The target is the bacterial ribonuclease VapC.

Target sequence: MILIDTSVWISLYRKDKAEIGQKMWALTAANEAALCGQVWVEFVGGFRKKDQRKEYEKLLKAYPFLDTSREAYEKAAEFLANHPRLGAGDAIIAATAVTQKVPLLTLDHDFKVLEKEGLEIISSAP

Starting minibinder: DEDEDEDEEDEEEKLDKLIKQVERLIMLSMMENDGDIEKIAKEIMKFLENNLSKENLEKFAERFVKLLEKHLGDDYKEVRDKLIKRIEKLAKN

Modelled complex:
Amino acid sequence: MILIDTSVWISLYRKDKAEIGQKMWALTAANEAALCGQVWVEFVGGFRKKDQRKEYEKLLKAYPFLDTSREAYEKAAEFLANHPRLGAGDAIIAATAVTQKVPLLTLDHDFKVLEKEGLEIISSAP
Amino acid sequence: DEDEDEDEEDEEEKLDKLIKQVERLIMLSMMENDGDIEKIAKEIMKFLENNLSKENLEKFAERFVKLLEKHLGDDYKEVRDKLIKRIEKLAKN
């Protein structure tokens, strides 16, 4: 299982990176792509039209879902305390990946600082 | 002989898993191809041929058709019907 960050879902929506499309096809075919609640809120919440939100919720419901535990929220708070420029959403996503013991696929370089905290970031390249 | 019966159950589980993968891939393909039914159907058939040989698609065609009808509701009717036609054509050959 690999946690798919919001930036990847946005890239799929915009169709701006062919390599991300190919990676997500392979991960989806292998049933290795997962999401969490914070990713859901960030991606779906970016659409102002209700019909678009319903459409993209159908897509996300097809993927495995990783819960964010109380332990993950405690870890996210530690990430924010140690890295004050990190966004709260990024901290929650990273803490979900760390506590679920899965790598993160992301296009957001802000996560790099958390590799020292146990976050495994996978490459988008083959 | 009992290994043969276990192999049939394993194949049925693999078919169910494959249909769930097809459901996910159809949804992803619809987003990427802006709902182009022909492109979606071609991508999904290519995936099926790469993951099951043409012989296995022929062997399990009725099972795949039933599973497609069960799992792909009216929202995906056009893609479902296109896939069924392609699978049935392979089964006749």

Every structure and outcome described here was computed, and none has been confirmed by experiment.

## Variant 1: position 31

Valine in place of Met31, in the binder's first helix, left predicted affinity about the same, and the edit was not kept. Methionine had reached the target's Leu12, Tyr56 and Leu59. The shorter valine held only Tyr56 but made a backbone hydrogen bond to the target's Lys15, which may have offset the lost packing.

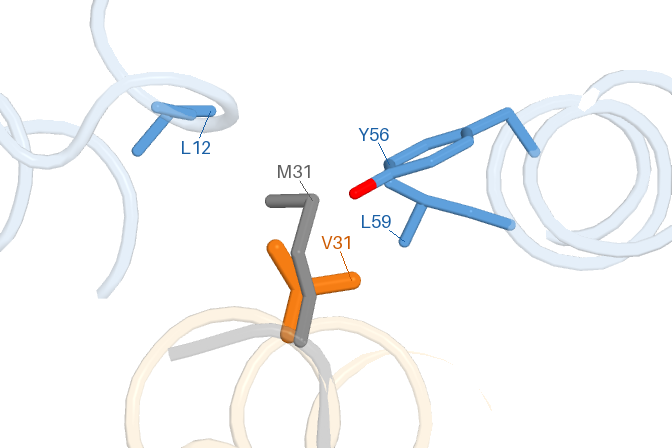
Valine in place of Met31 with target Leu12, Tyr56 and Leu59; in the close-ups the old side chain is gray, the new one orange and the target's residues blue. Only one of the repeated predictions is pictured each time, with dashes for its possible hydrogen bonds; the text follows the consensus of the predictions, so the two can differ.

## Variant 2: position 43

With lysine in place of Glu43, in the binder's second helix, predicted affinity hardly moved, so glutamate stayed. Both side chains lay against the target's Trp25. Tolerance of a reversed charge suggests that this contact relies on the carbon stem they share.

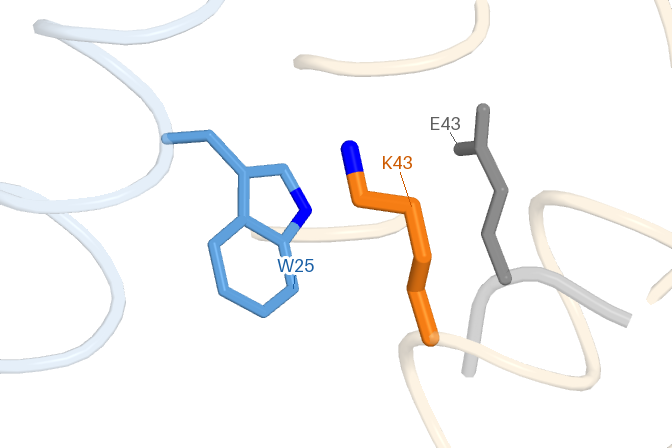
Lysine in place of Glu43, with target Trp25.

## Variant 3: position 29

Glutamine in place of the binder's Ser29 lowered predicted affinity and was dropped. Serine, in the first helix, had only grazed the target's Trp25, and with glutamine the complex could not be modelled reliably. There may be little room for a longer side chain here.

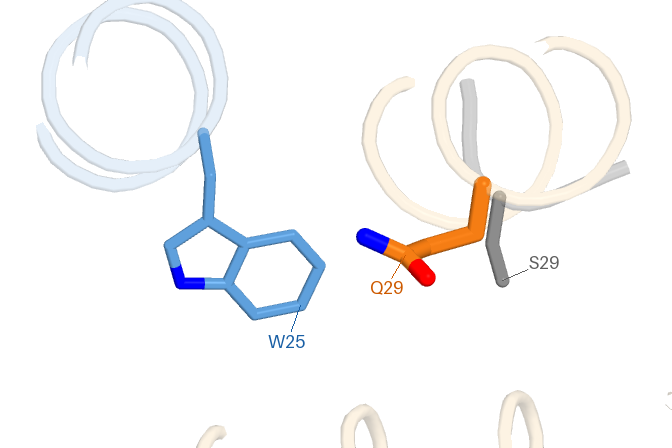
Glutamine in place of Ser29, with target Trp25.

## Variant 4: position 28

Isoleucine in place of the binder's Leu28 made no real difference to predicted affinity and was not adopted. Leucine had rested against the target's Met24, Trp25 and Thr28. Isoleucine kept the first two and traded Thr28 for Leu12, apparently an even exchange on this greasy surface.

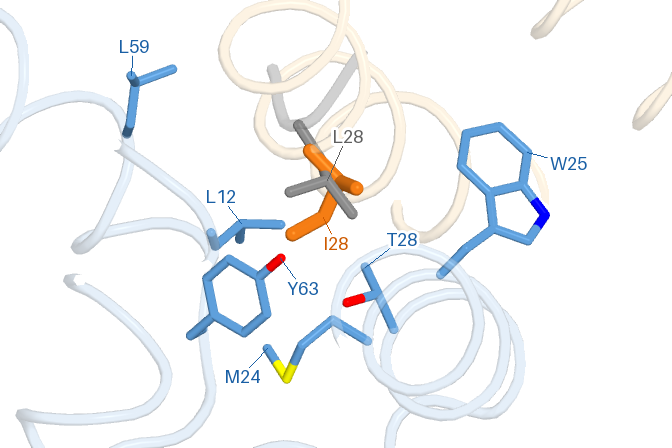
Isoleucine in place of Leu28, with target residues including Leu12, Met24, Trp25 and Thr28.

## Variant 5: position 27

Leucine in place of the binder's Met27 raised predicted affinity, making this the best design so far. Methionine had touched the target's Leu59 and Ala62, whereas leucine lay against Lys58 and Leu59. Further along the first helix, Met31 gained the target's Tyr13 and a backbone hydrogen bond to Lys15, and binder Glu32 met target Leu12. The less flexible leucine may have seated the helix better, although the Tyr13 and Leu12 contacts had also appeared in variant 2 without benefit.

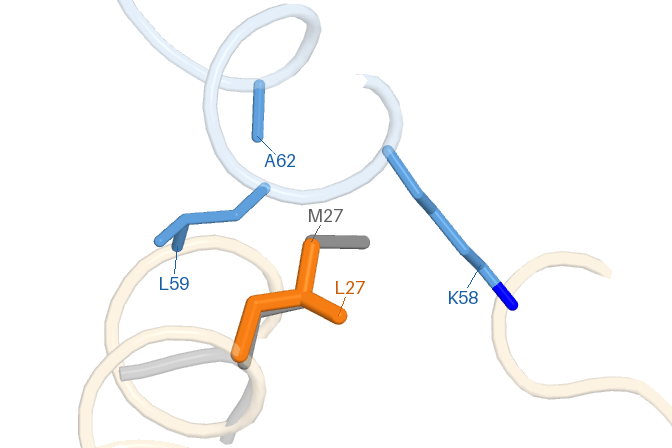
Leucine in place of Met27, with target Lys58, Leu59 and Ala62.

## Variant 6: position 24

Glutamate in place of the binder's Arg24 sent predicted affinity far below that of the best design so far, and was discarded. From the first helix, arginine had lain across the target's Thr28, Ala62 and Pro64, hydrogen bonding to Asn31 and the backbone of Ala62. Glutamate yielded no trustworthy binding geometry. Shorter and oppositely charged, it presumably could not stand in for arginine as a hydrogen bond donor.

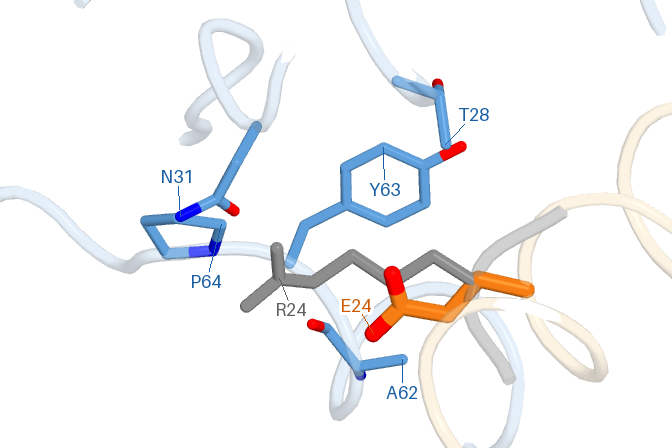
Glutamate in place of Arg24, with target Thr28, Asn31, Ala62 and Pro64.

## Variant 7: position 25

With histidine in place of the binder's Leu25, predicted affinity fell steeply, and leucine was retained. It had covered Trp25, Thr28 and Ala29 on a target helix. The histidine variant could not be placed with confidence; a flat, polar ring is probably a poor match for this largely nonpolar patch.

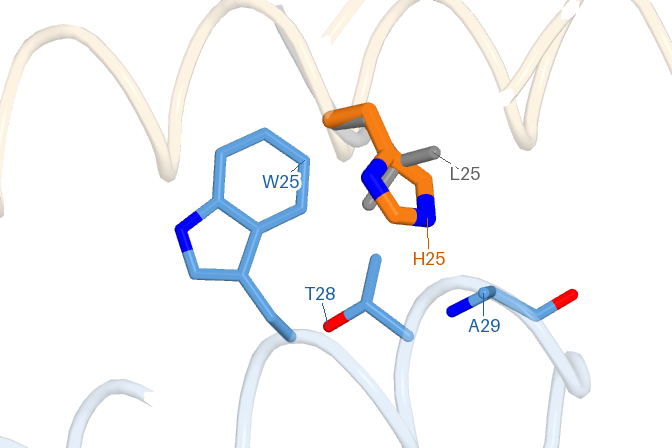
Histidine in place of Leu25, with target Trp25, Thr28 and Ala29.

## Variant 8: position 31

Aspartate in place of the binder's Met31 caused a large fall in predicted affinity and was rejected. Methionine now sat among the target's Leu12, Tyr13, Tyr56 and Leu59, while aspartate gave no dependable complex. Valine had been tolerated in the starting design, so the likelier problem was burying a charge among hydrophobic residues.

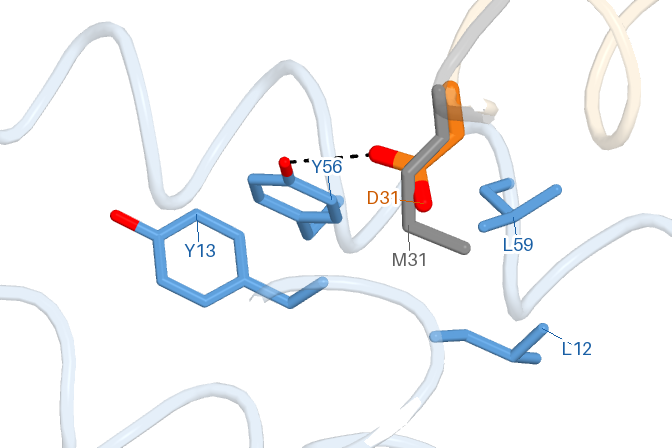
Aspartate in place of Met31, with target Leu12, Tyr13, Tyr56 and Leu59.

## Variant 9: position 27

Predicted affinity fell with phenylalanine in place of the binder's Leu27, so the edit was set aside. The ring met the same target residues, Lys58 and Leu59, but binder Met31 lost Leu59 and binder Glu32 lost Leu12. The extra bulk may have disturbed packing one turn along the helix.

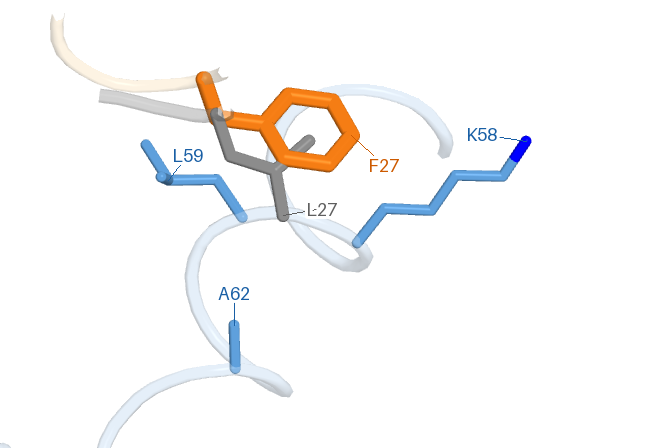
Phenylalanine in place of Leu27, with target Lys58, Leu59 and Ala62.

## Variant 10: position 27

Isoleucine in place of the binder's Leu27 lowered predicted affinity and was not kept. It held the target's Leu59 but let go of Lys58, while binder Ser29 came against target Trp25. Since the two side chains are isomers, shape seems to matter: isoleucine branches next to the backbone, which shortens its reach and suits a helix less well.

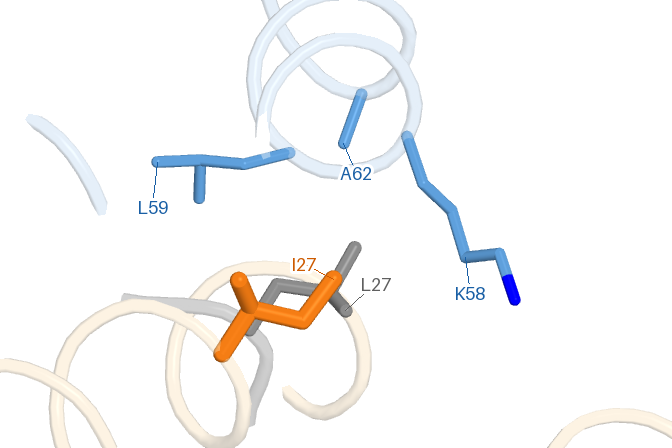
Isoleucine in place of Leu27, with target Lys58, Leu59 and Ala62.

## Variant 11: position 27

With threonine in place of the binder's Leu27, predicted affinity declined, and leucine stayed. Threonine reached only the target's Leu59. Binder Asp75 gained packing against target Lys58, but the binder's Met31, Glu32 and Asp34 lost their packing with Tyr13, Leu12 and Lys15, respectively. Threonine branches like isoleucine and is also smaller and more polar, so it probably supported this stretch poorly.

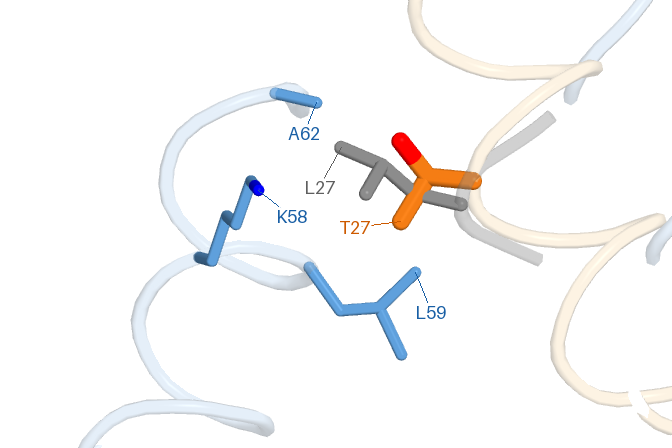
Threonine in place of Leu27, with target Lys58, Leu59 and Ala62.

## Variant 12: position 25

Asparagine in place of the binder's Leu25 brought predicted affinity down sharply and was discarded. No reliable arrangement emerged to replace leucine's contacts with the target's Trp25, Thr28 and Ala29. Asparagine has roughly leucine's outline, so this result, together with histidine's, points to polarity as the problem.

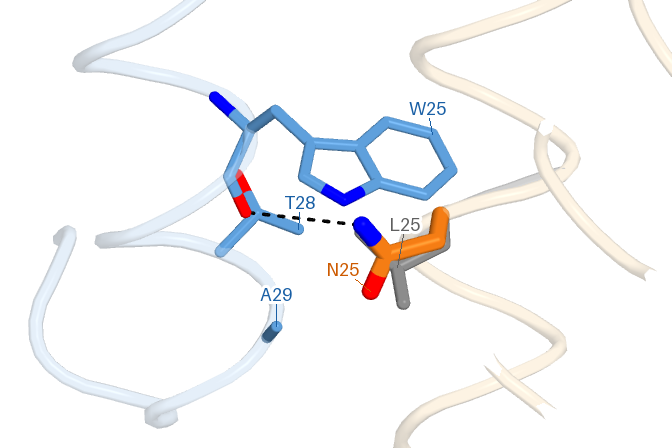
Asparagine in place of Leu25, with target Trp25, Thr28 and Ala29.

## Variant 13: position 34

Phenylalanine in place of Asp34, in the loop after the binder's first helix, reduced predicted affinity and was dropped. Aspartate had formed a salt bridge with the target's Lys15. The ring went to the target's Trp25 instead, and binder Met31 lost its backbone hydrogen bond to Lys15. The aromatic contact apparently did not repay the lost polar ones.

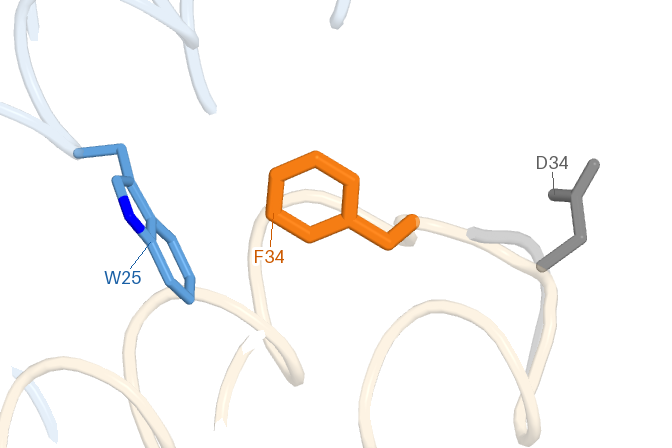
Phenylalanine in place of Asp34, with target Trp25 and the old binder laid onto the new pose.

## Variant 14: position 24

Predicted affinity dropped with leucine in place of the binder's Arg24, and arginine was retained. Leucine met the target's Leu59 and Tyr63, giving up arginine's packing partners and both hydrogen bonds. The binder moved on the target, its Gln21 losing a hydrogen bond to Ala29, its Met31 losing Tyr13 and its Glu32 losing Leu12. Arginine therefore seems to help hold the whole helix in position.

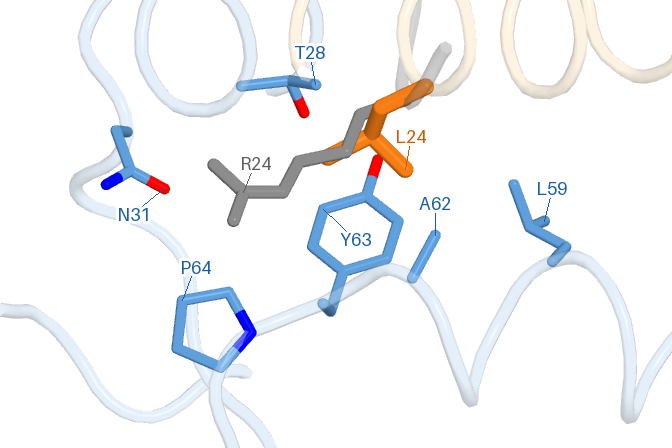
Leucine in place of Arg24, with target residues including Asn31, Leu59, Ala62 and Tyr63.

## Variant 15: position 32

With valine in place of the binder's Glu32, predicted affinity rose, and this became the best design so far. Glutamate, near the end of the first helix, had leaned on the target's Leu12; valine only brushed Leu12 and Lys15. The contacts alone do not explain the gain, though removing a charge from beside a hydrophobic residue may have helped.

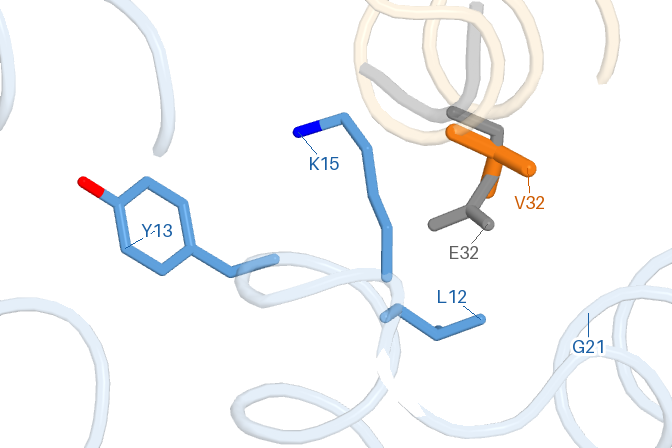
Valine in place of Glu32, with target residues including Leu12, Tyr13 and Lys15.

## Variant 16: position 21

Valine in place of the binder's Gln21 increased predicted affinity and was carried forward with Leu27 and Val32. Glutamine, in the first helix, had touched the target's Asn31 and hydrogen bonded to the backbone of Ala29. Valine gave up that bond and nestled against both residues. A compact nonpolar contact was perhaps worth more than a hydrogen bond that water could also supply.

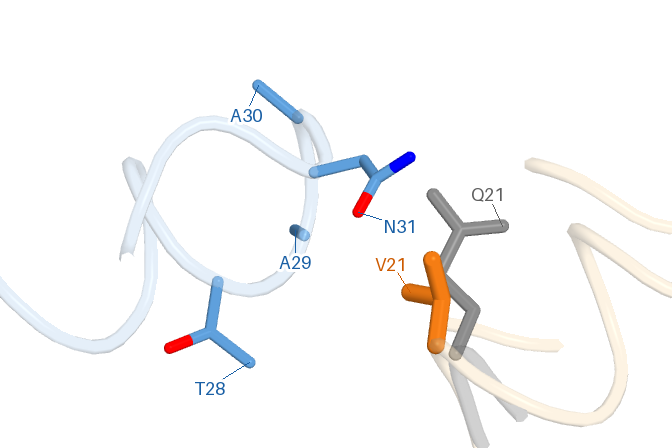
Valine in place of Gln21, with target residues including Ala29 and Asn31.

## Variant 17: position 24

Tyrosine in place of the binder's Arg24 produced a steep fall in predicted affinity and was rejected. It preserved contact with the target's Thr28, Ala62 and Pro64 and the hydrogen bond to the Ala62 backbone, but lost Tyr63 and the bond to Asn31. That bond or the positive charge may be important. Still, the contacts do not explain why the fall was larger than with leucine, which preserved less.

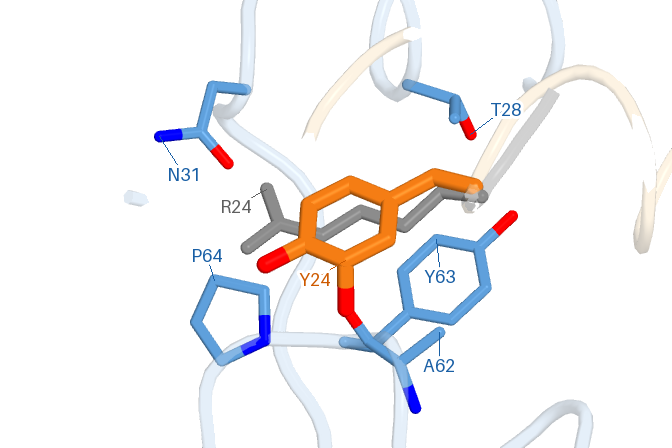
Tyrosine in place of Arg24, with target Thr28, Asn31, Ala62, Tyr63 and Pro64.

## Variant 18: position 31

Valine in place of the binder's Met31, now alongside Val21, Leu27 and Val32, lowered predicted affinity, so methionine stayed. As in variant 1, valine touched the target's Tyr56 and made a backbone hydrogen bond to Lys15. This time it gave up Tyr13 as well as Leu12 and Leu59. An edit that was once neutral probably became costly because methionine was now better seated.

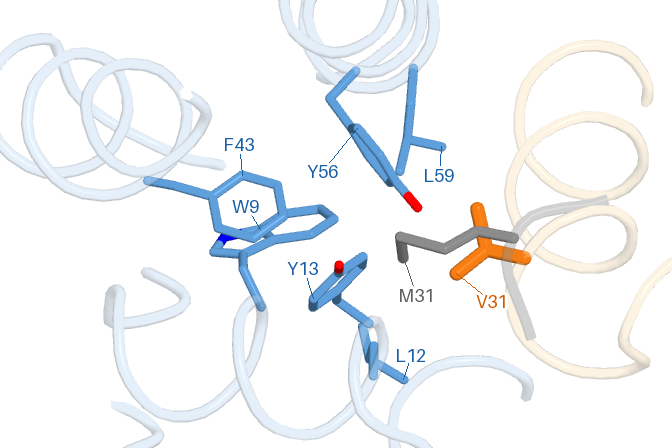
Valine in place of Met31, with target residues including Leu12, Tyr13, Tyr56 and Leu59.

## Variant 19: position 33

With phenylalanine in place of Asn33, at the end of the binder's first helix, predicted affinity fell, and the edit was not kept. Neither residue engaged the target consistently, so the contacts offer no explanation. An effect on the binder's own helix end is possible.

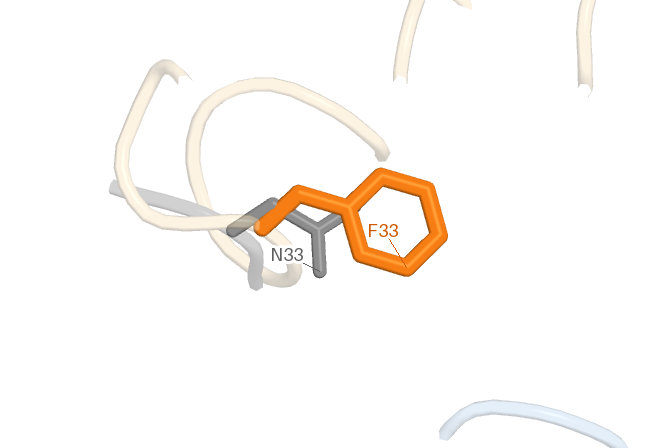
Phenylalanine in place of Asn33, with no target residue close enough to be drawn.

## What the target wants

The best design overall was variant 16, carrying Val21, Leu27 and Val32. Its interface was confidently modelled, and its predicted affinity was far above that of the starting design.

Final sequence: DEDEDEDEEDEEEKLDKLIKVVERLILLSMMVNDGDIEKIAKEIMKFLENNLSKENLEKFAERFVKLLEKHLGDDYKEVRDKLIKRIEKLAKN

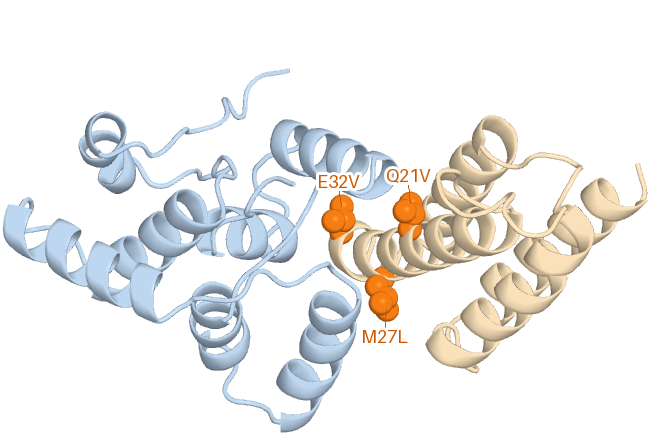
The final complex, with the target pale blue, the binder pale orange and the side chains that differ from the start as orange spheres.

The predictions favor a mostly hydrophobic face on the binder's first helix, with one polar anchor. That anchor is Arg24, hydrogen bonded to the target's Asn31 and the Ala62 backbone; none of its replacements matched it. Binder position 25 wants a nonpolar side chain such as leucine over the target's Trp25, Thr28 and Ala29. Leucine did best at position 27, against target Leu59, while position 28 accepted leucine or isoleucine against Met24 and Trp25. Position 31 favors methionine's long reach among the target's Leu12, Tyr13, Tyr56 and Leu59.

At the ends of this face, valine was preferred to the original polar residues at binder positions 21 and 32. From the second helix, Phe47 covers target Ala29, though it was never varied, and position 43 took either charge against target Trp25.

The predictions argue against polar side chains at binder position 25, a charge or a shorter side chain at 31, and a ring or a branch next to the backbone at 27. They also disfavor glutamine at 29 and phenylalanine at 33 or 34, although Asp34's salt bridge was no longer among the final design's contacts.